# Substitutions in a minibinder against a mitochondrial inner membrane protease subunit

The target is a mitochondrial inner membrane protease subunit from Pancrustacea.

Target sequence: MNRITNVRIYARKCVGPSMEPTIYSDNIVFAEHLSAQFQKIKRGDIIITQSPFNPKHNICKRVIAIPGDKVRKGFFSQIVPKGHVWLEGDNKYNSFDSWNYGPVPQGLIRGRVVCRIWPLSQIKLLTNSTKSNV

Starting binder sequence: DDEDEVSFFGFLFNNDDLSPEELKNLIKLLRELIKFLEGKELSSKQEKYYKKMKKEMKKVDKSGNKKEVKKAAKLLRKIIQD

In silico complex, binder last:
Amino acid sequence: MNRITNVRIYARKCVGPSMEPTIYSDNIVFAEHLSAQFQKIKRGDIIITQSPFNPKHNICKRVIAIPGDKVRKGFFSQIVPKGHVWLEGDNKYNSFDSWNYGPVPQGLIRGRVVCRIWPLSQIKLLTNSTKSNV
Amino acid sequence: DDEDEVSFFGFLFNNDDLSPEELKNLIKLLRELIKFLEGKELSSKQEKYYKKMKKEMKKVDKSGNKKEVKKAAKLLRKIIQD
């Protein structure tokens, strides 16, 4: 597929609890792929990425850290390497994310979530969201 | 992938049972997507539909009419599709 410069928006159904309460299982979101294509992913963005653990699956997570940022948990710390991002689910108690598989290459990122579109009672713009507790 | 888009738009276009709250939420979504698309690089075809969508949303702003809302959503679908 040729690389394109105009905006492309697509829909994805989200599965699993890891982004609750921001995105529930079976919510549908709109995502755009230009931010991933041009490596303009920022802290706080919600992204859709190829799973580094299961490459036939796409996952939805929040970017918590970008290259040069340090992440810490207890005695463990790591600086996010160039070309990578650190991903976490908003549901801190039920998320399989970078604490399990490490930083994720930006080349796996498929798109940035713009809004939740389904069910219609739950439509919400998500581009200004950060962590769930902000 | 494309199945989720077909399901979403199919529901909207084939369903006259949208509640007032659902319609209000859809109007809000359409407004936010117009705002998101402002300043983005669009193809000639996308630009044509985007201009029509903005015009249609002005009609929605005056009336809140289901017909005009669905027309705006149809134009959004054309911007998304190749």
């Amino acid at each position: 597929m040729n690389r394109i410069t105009n905006v492309r928006i697509y829909a994805r159904k989200c599965v699993g609890p890891s982004m609750e309460p921001t995105i529930y299982s079976d919510n549908i979101v709109f995502a755009e792929h230009l931010s991933a294509q041009f490596q303009k992913i920022k802290r706080g963005d919600i992204i859709i990425t190829q799973s580094p653990f299961n490459p036939k699956h796409n996952i939805c997570k929040r970017v918590i850290a970008i290259p040069g940022d340090k992440v810490r948990k207890g005695f463990f710390s790591q600086i996010v390497p160039k070309g990578h991002v650190w991903l976490e689910g908003d549901n801190k108690y039920n998320s399989f994310d970078s604490w399990n598989y490490g930083p994720v290459p930006q080349g796996l990122i498929r798109g940035r979530v713009v809004c939740r579109i389904w069910p219609l009672s739950q439509i919400k713009l998500l581009t200004n969201s950060t962590k769930s507790n902000v | 992938d494309d199945e989720d888009e077909v399901s979403f738009f199919g529901f909207l276009f084939n369903n006259d049972d949208l509640s007032p709250e659902e319609l209000k939420n859809l109007i809000k979504l359409l407004r936010e997507l117009i705002k998101f698309l402002e300043g983005k690089e669009l193809s000639s075809k996308q630009e044509k539909y985007y201009k029509k969508m903005k015009k249609e949303m002005k009609k929605v702003d005056k009336s809140g009419n289901k017909k005009e809302v669905k027309k705006a959503a149809k134009l959004l679908r054309k911007i998304i599709q190749d």

Every structure and binding outcome here is a computed prediction, with no measurement behind it.

## Step 1: glutamine in place of Asp1, tyrosine in place of Ile80

The binder's Asp1 forms a salt bridge with target Arg12, and its Ile80 rests against target Ile9 and Phe30. Predicted affinity is far lower with these substitutions, so the starting binder remains the parent sequence. The model cannot place the variant reliably. Tyrosine may crowd the hydrophobic patch, though losing the charge pair could also matter.

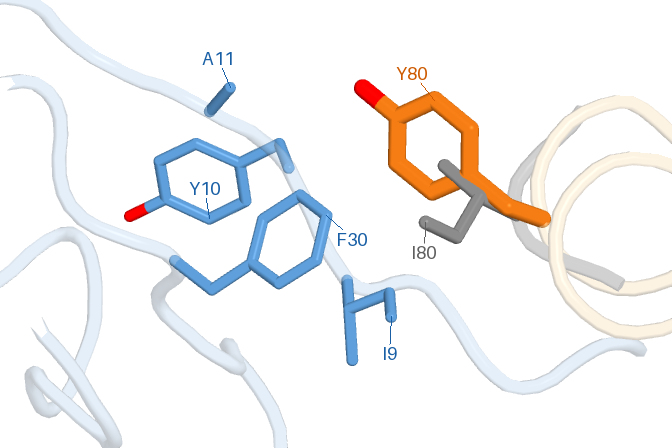
Tyrosine (orange) in place of Ile80 (gray), with target Ile9, Tyr10, Ala11 and Phe30 in blue. Dashes in these pictures mark polar contacts in a single prediction; some don't hold up in repeat predictions, and the text doesn't count them.

## Step 2: proline in place of Glu41, asparagine in place of Asp82

Glu41, in a binder loop, touches target Thr5 and Asn6, hydrogen-bonds to Thr5 and pairs backbones with Val7. Binder Asp82 forms a salt bridge with target Arg8. The variant is predicted to bind more tightly and becomes the parent sequence.

Pro41 gives up the Thr5 hydrogen bond but keeps the backbone pairing and reaches target Leu34, while Asn82 only grazes target Asn6. Proline's rigid ring may steady the loop enough to outweigh the lost polar interactions.

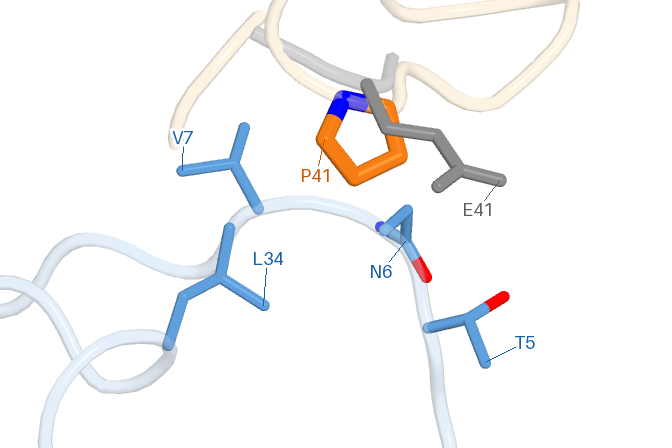
Proline in place of Glu41, beside target Thr5, Asn6, Val7 and Leu34.

## Step 3: aspartate in place of Glu32, tyrosine in place of Leu37

On the binder's second helix, Glu32 meets target Leu125 and Leu37 meets target Val7. Predicted binding is improved, and both substitutions carry forward. Each new residue keeps the same partner, and binder Lys40 now also lies against Val7. Fuller burial of that valine might explain the gain, but neither substitution is tested alone.

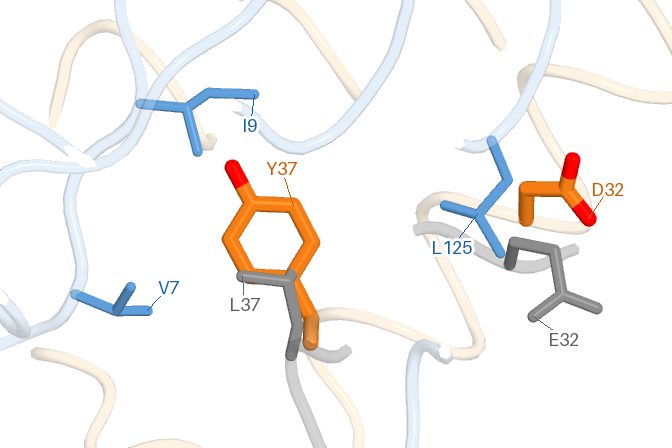
Aspartate in place of Glu32 and tyrosine in place of Leu37, with target Val7, Ile9 and Leu125.

## Step 4: threonine in place of Asn25, methionine in place of Phe36

Binder Asn25 hydrogen-bonds to the backbone of target Leu120 and touches Ile123. Binder Phe36 sits among target Val7, Ile9, Glu32 and Val114. By the model, this variant is much less likely to bind, and it is dropped. No dependable bound structure emerges, so it is only a guess that the flat ring or the amide's hydrogen bond is missed.

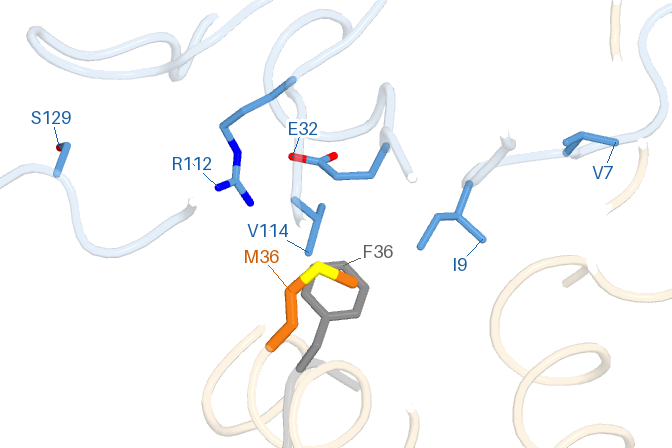
Methionine in place of Phe36, near target Val7, Ile9, Glu32 and Val114.

## Step 5: valine in place of Leu33, tyrosine in place of Lys40

In the parent sequence, Leu33 contacts target Phe30 and Lys40 contacts target Val7. The pair is expected to hurt badly and is not kept. The complex is too uncertain to interpret, although valine's shorter reach and poorer fit to a helix are plausible causes.

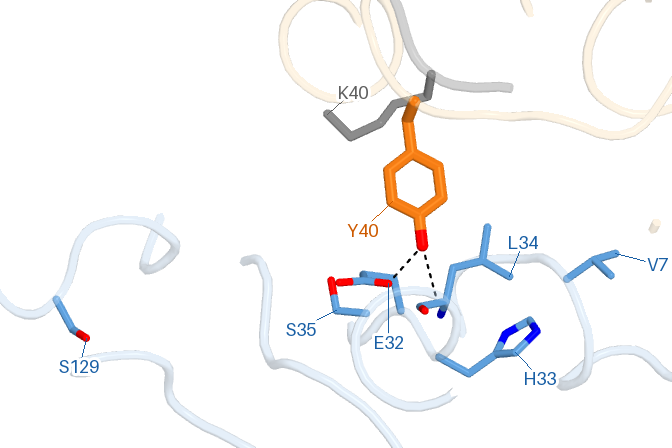
Tyrosine in place of Lys40, near target Val7, Glu32, His33 and Leu34.

## Step 6: leucine in place of Phe11, isoleucine in place of Phe36

Phe11, on the binder's first helix, covers target Trp118 and Leu120, while Phe36 spans target Val7, Ile9, Glu32 and Val114. Predicted binding is sharply reduced, and the parent sequence stands.

Leu11 retains only Trp118, and Ile36 only Ile9 and Val114. Binder Asp4 also lets go of target Ala11 and Lys13, though binder Val6 picks up Lys13. The smaller side chains seem unable to cover what the rings do.

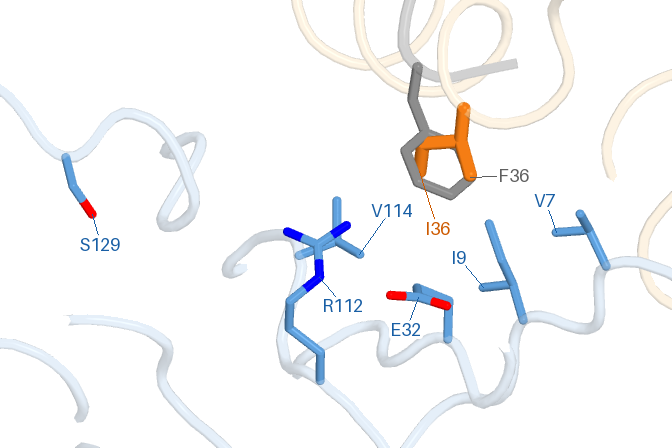
Isoleucine in place of Phe36, with target Val7, Ile9, Glu32 and Val114.

## Step 7: leucine in place of Asp2, alanine in place of Leu26

Binder Asp2 makes a salt bridge to target Arg12, and Leu26 brushes target Ile123. The variant is predicted to bind much more weakly and is discarded. Leu2 scarcely reaches target Ile28, Ala26 has no lasting partner, and binder Asp4 loses target Lys13. Removing the charge pair may loosen the first helix, and alanine may leave a cavity beside the second.

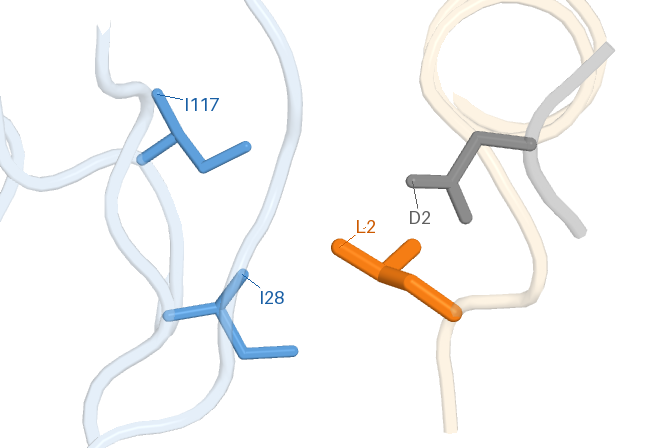
Leucine in place of Asp2, with the old binder overlaid on the new pose and target Ile28 and Ile117 shown.

## Step 8: phenylalanine in place of Leu18, arginine in place of Glu22

Both binder residues touch target Leu120, Leu18 only faintly. Predicted affinity is much lower, so neither substitution stays. Arg22 still meets Leu120, and Phe18 makes no consistent contact. These small shifts do not explain so large a drop.

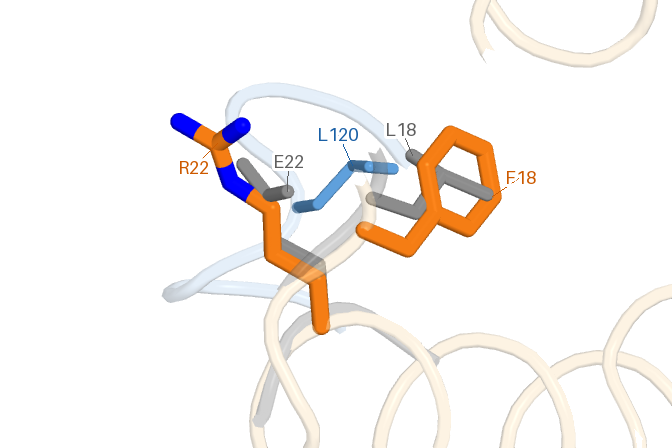
Phenylalanine in place of Leu18 and arginine in place of Glu22, with target Leu120.

## Step 9: valine in place of Phe11, tyrosine in place of Lys35

Binder Phe11 lies across target Trp118 and Leu120, whereas binder Lys35 has no regular target partner. Predicted binding is reduced, and the variant is set aside. Val11 touches only Trp118, binder Leu12 also loses Leu120, and Tyr35 adds no contact. As with leucine in step 6, the replacement at position 11 looks too small to bridge both target residues.

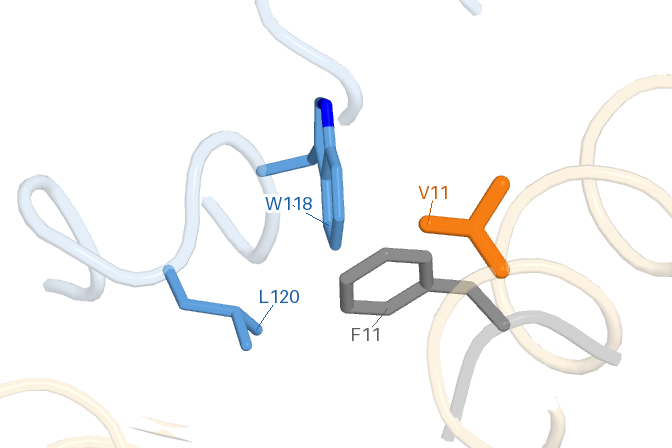
Valine in place of Phe11, beside target Trp118 and Leu120.

## Step 10: isoleucine in place of Leu26, proline in place of Lys35

In the binder's second helix, Leu26 skims target Ile123 and Lys35 makes no stable contact. The model rates binding as far less likely, leaving the parent sequence in place. Ile26 settles against target Leu120, but binder Leu12 loses that contact, and binder Ser43 and Gln46 stop packing against target Asn6. Pro35 cannot donate a helical backbone hydrogen bond and probably distorts the helix.

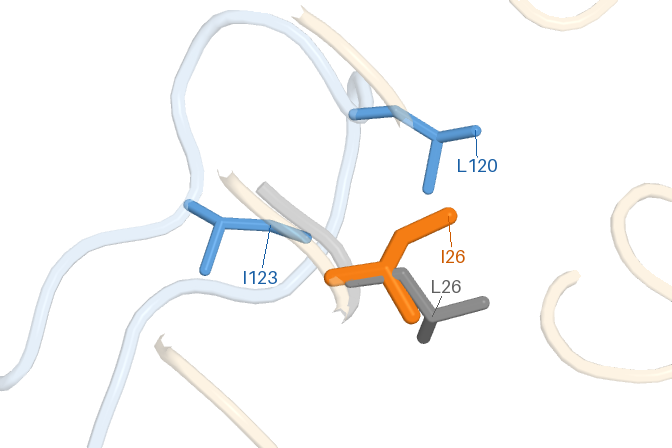
Isoleucine in place of Leu26, with target Leu120 and Ile123.

## Step 11: arginine in place of Gln46, valine in place of Ile80

Binder Gln46 hydrogen-bonds to target Asn6 and the Val7 backbone, and Ile80 contacts target Ile9 and Phe30. This variant is predicted to bind more weakly and is not retained.

Arg46 keeps the Asn6 bond, loses the one to Val7 and lies against target Arg8. Val80 gains a backbone hydrogen bond to Arg8 but falls short of Phe30. Repulsion between the arginines and thinner hydrophobic packing could both contribute.

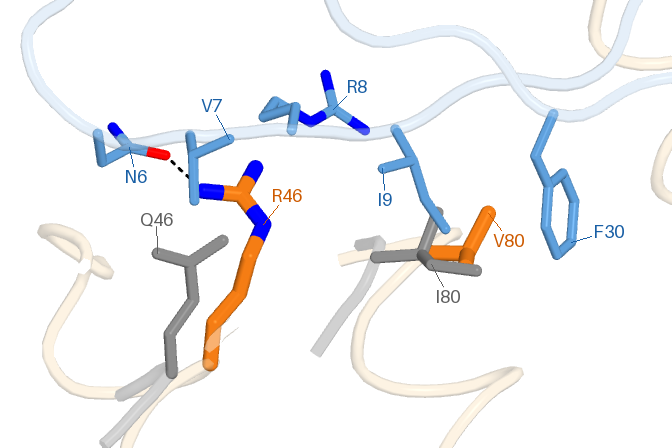
Arginine in place of Gln46 and valine in place of Ile80, with target Asn6, Val7, Arg8, Ile9 and Phe30.

## Step 12: arginine in place of Phe8, leucine in place of Ile80

Binder Phe8 nestles against target Phe30 and Ile117, and Ile80 against target Ile9 and Phe30. Predicted affinity falls steeply, and the parent sequence is unchanged. Leu80 preserves both contacts, whereas Arg8 in the binder holds none, and binder Asp4 loses target Ala11 and Lys13. The likelier culprit is the charged side chain facing a nonpolar surface.

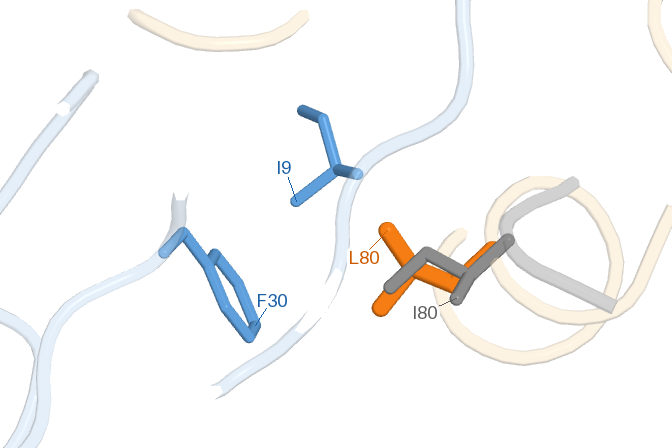
Leucine in place of Ile80, beside target Ile9 and Phe30.

## Step 13: leucine in place of Asp4, aspartate in place of Gln81

Binder Asp4 lies along target Ala11, Arg12 and Lys13, hydrogen-bonding to the Lys13 backbone. Binder Gln81 grazes target Arg8. Predicted affinity is higher, and this becomes the parent sequence.

Leu4 loses the hydrogen bond but keeps those neighbors and adds target Ile28. Binder Glu5 now touches target Ala11 and bonds to its backbone, while Asp81 has no persistent contact. A nonpolar side chain plausibly suits the Ala11 and Ile28 surface, though an effect of Asp81 cannot be excluded.

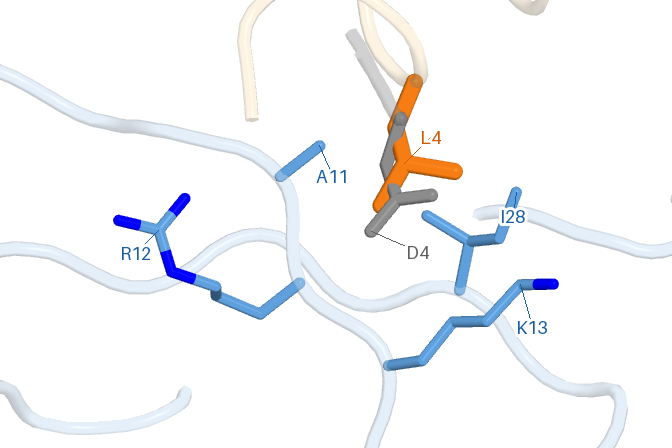
Leucine in place of Asp4, with target Ala11, Arg12, Lys13 and Ile28.

## Step 14: methionine in place of Leu33, isoleucine in place of Leu42

Binder Leu33 leans on target Phe30, and loop residue Leu42 lightly touches target Asn6 and Val7. The substitutions are expected to hurt and are left behind. Met33 adds target Ile9, Ile42 remains marginal, and binder Ser43 loses Asn6. Ordering a flexible methionine or disturbing the loop may cost more than the added contact returns.

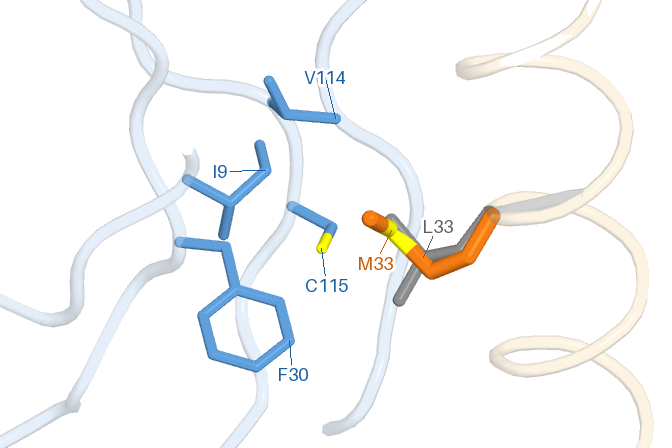
Methionine in place of Leu33, near target Ile9, Phe30, Val114 and Cys115.

## Step 15: alanine in place of Leu29, isoleucine in place of Phe36

Binder Leu29 fits against target Cys115, Ile117 and Ile123, and Phe36 against target Val7, Ile9, Glu32 and Val114. Predicted binding is greatly reduced, so both original residues stay. Ala29 reaches only Ile123, Ile36 again holds only Ile9 and Val114, and binder Phe9 loses target Phe30. Shrinking both side chains probably underfills the center of the interface.

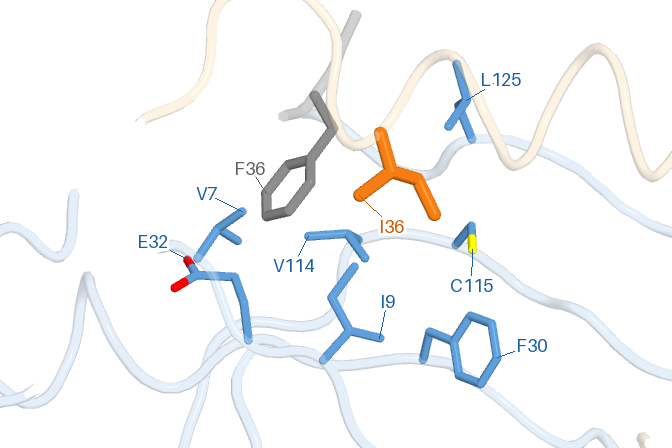
Isoleucine in place of Phe36, among target residues including Val7, Ile9, Phe30, Glu32 and Val114.

## Step 16: tryptophan in place of Phe8, lysine in place of Arg77

Binder Phe8 now contacts target Phe30, Ile117 and Trp118, while binder Arg77 has no lasting target contact. The variant is predicted to bind far more weakly and is dropped. Trp8 keeps those partners and adds a hydrogen bond to the Ile117 backbone, and Lys77 stays unengaged. The contacts leave the loss unexplained, although the larger ring might strain the packing.

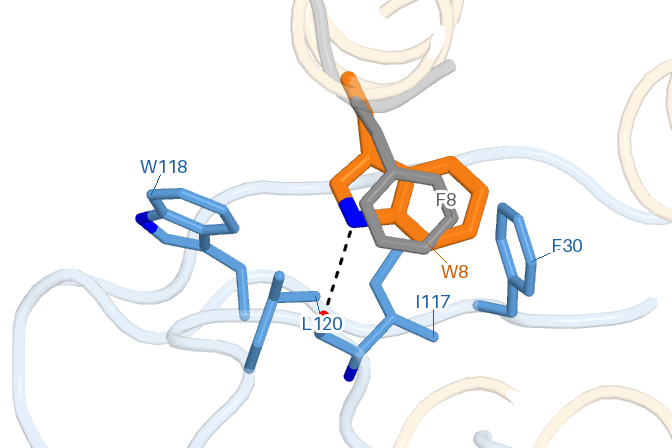
Tryptophan in place of Phe8, with target Phe30, Ile117, Trp118 and Leu120.

## Step 17: glutamate in place of Asp32, leucine in place of Tyr37

This reverses step 3, where binder Asp32 meets target Leu125 and Tyr37 meets target Val7. Predicted affinity is lower, and the parent sequence holds. Binder Glu32 still touches Leu125, but Leu37 only skims target Val7 and Ile9. That hints that tyrosine's reach matters, although the substitutions again come as a pair.

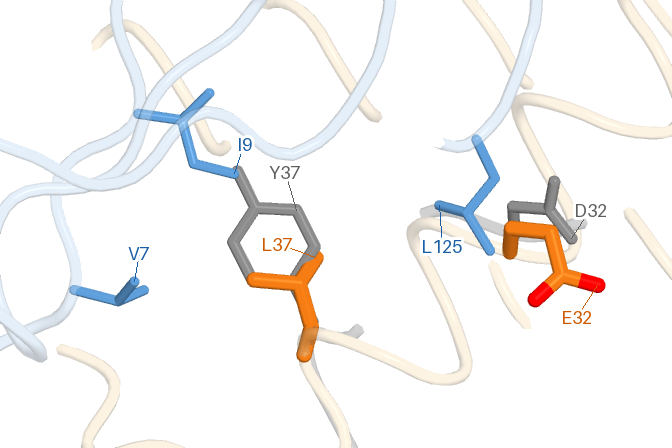
Glutamate in place of Asp32 and leucine in place of Tyr37, with target Val7, Ile9 and Leu125.

## Step 18: tryptophan in place of Leu4, methionine in place of Leu29

Binder Leu4 touches target Ala11, Arg12, Lys13 and Ile28, and Leu29 touches target Cys115, Ile117 and Ile123. The model makes this variant much less likely to bind, and it is discarded. Trp4 loses Arg12 and Lys13, Met29 loses Cys115, and binder Glu5 no longer bonds to Ala11. Shape appears to matter here as well as hydrophobicity.

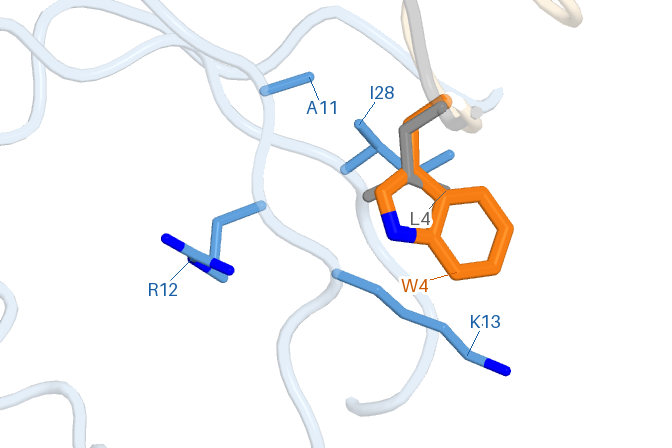
Tryptophan in place of Leu4, beside target Ala11, Arg12, Lys13 and Ile28.

## Step 19: aspartate in place of Leu4, glutamate in place of Pro41

Both binder positions return to their starting residues. Leu4 covers target Ala11 through Lys13 and Ile28, while Pro41 contacts target Thr5, Asn6 and Leu34 and pairs backbones with Val7. Predicted binding is strongly reduced, so neither reversal is kept.

Asp4 retains its neighbors and regains the Lys13 hydrogen bond, while Glu41 loses Leu34. Partly burying a carboxylate and freeing the loop are both plausible costs.

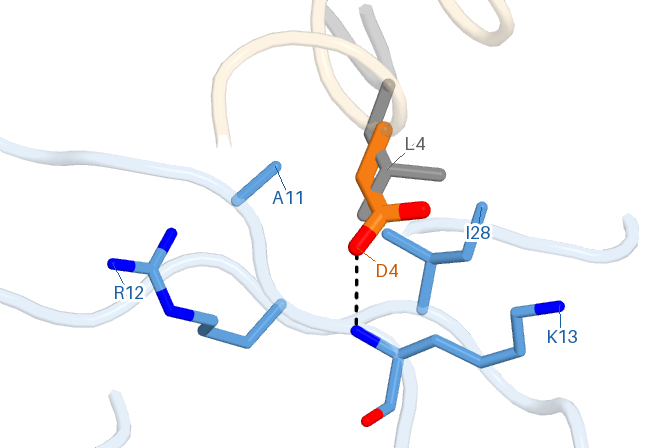
Aspartate in place of Leu4, near target Ala11, Arg12, Lys13 and Ile28.

## The final design and what this target wants

The best design comes from step 13 and is predicted to bind far more tightly than the starting binder. It carries Leu4, Asp32, Tyr37, Pro41, Asp81 and Asn82.

Final sequence: DDELEVSFFGFLFNNDDLSPEELKNLIKLLRDLIKFYEGKPLSSKQEKYYKKMKKEMKKVDKSGNKKEVKKAAKLLRKIIDN

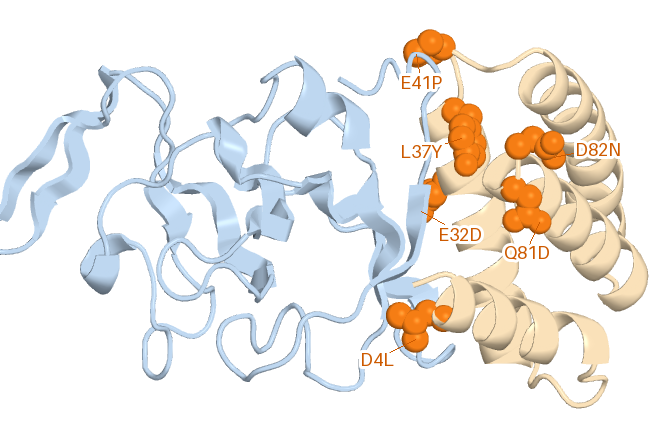
The final complex, with the target pale blue, the binder pale orange and side chains that differ from the start as orange spheres.

Because substitutions come in pairs, preferences at single positions are inferences. The predictions favor a closely fitted hydrophobic face over the target's strands. On the binder's first helix, that means leucine at 4 beside target Ala11 and Ile28, and phenylalanines at 8 and 11 across target Phe30, Ile117, Trp118 and Leu120. Binder Leu29, Leu33, Phe36 and Ile80 extend that face over target Ile9, Phe30, Val114, Cys115 and Ile123.

Along the target's Thr5 to Val7 loop, the model favors binder tyrosine at 37 (tested together with aspartate at 32), proline at 41 with its backbone pairing intact, and a neutral, hydrogen-bonding glutamine at 46.

The predictions argue against shrinking the hydrophobic anchors, enlarging positions 4, 8 or 80 with bulky rings, placing arginine at 8 or 46, and putting proline within the second helix. An added hydrogen bond or contact does not by itself raise predicted affinity.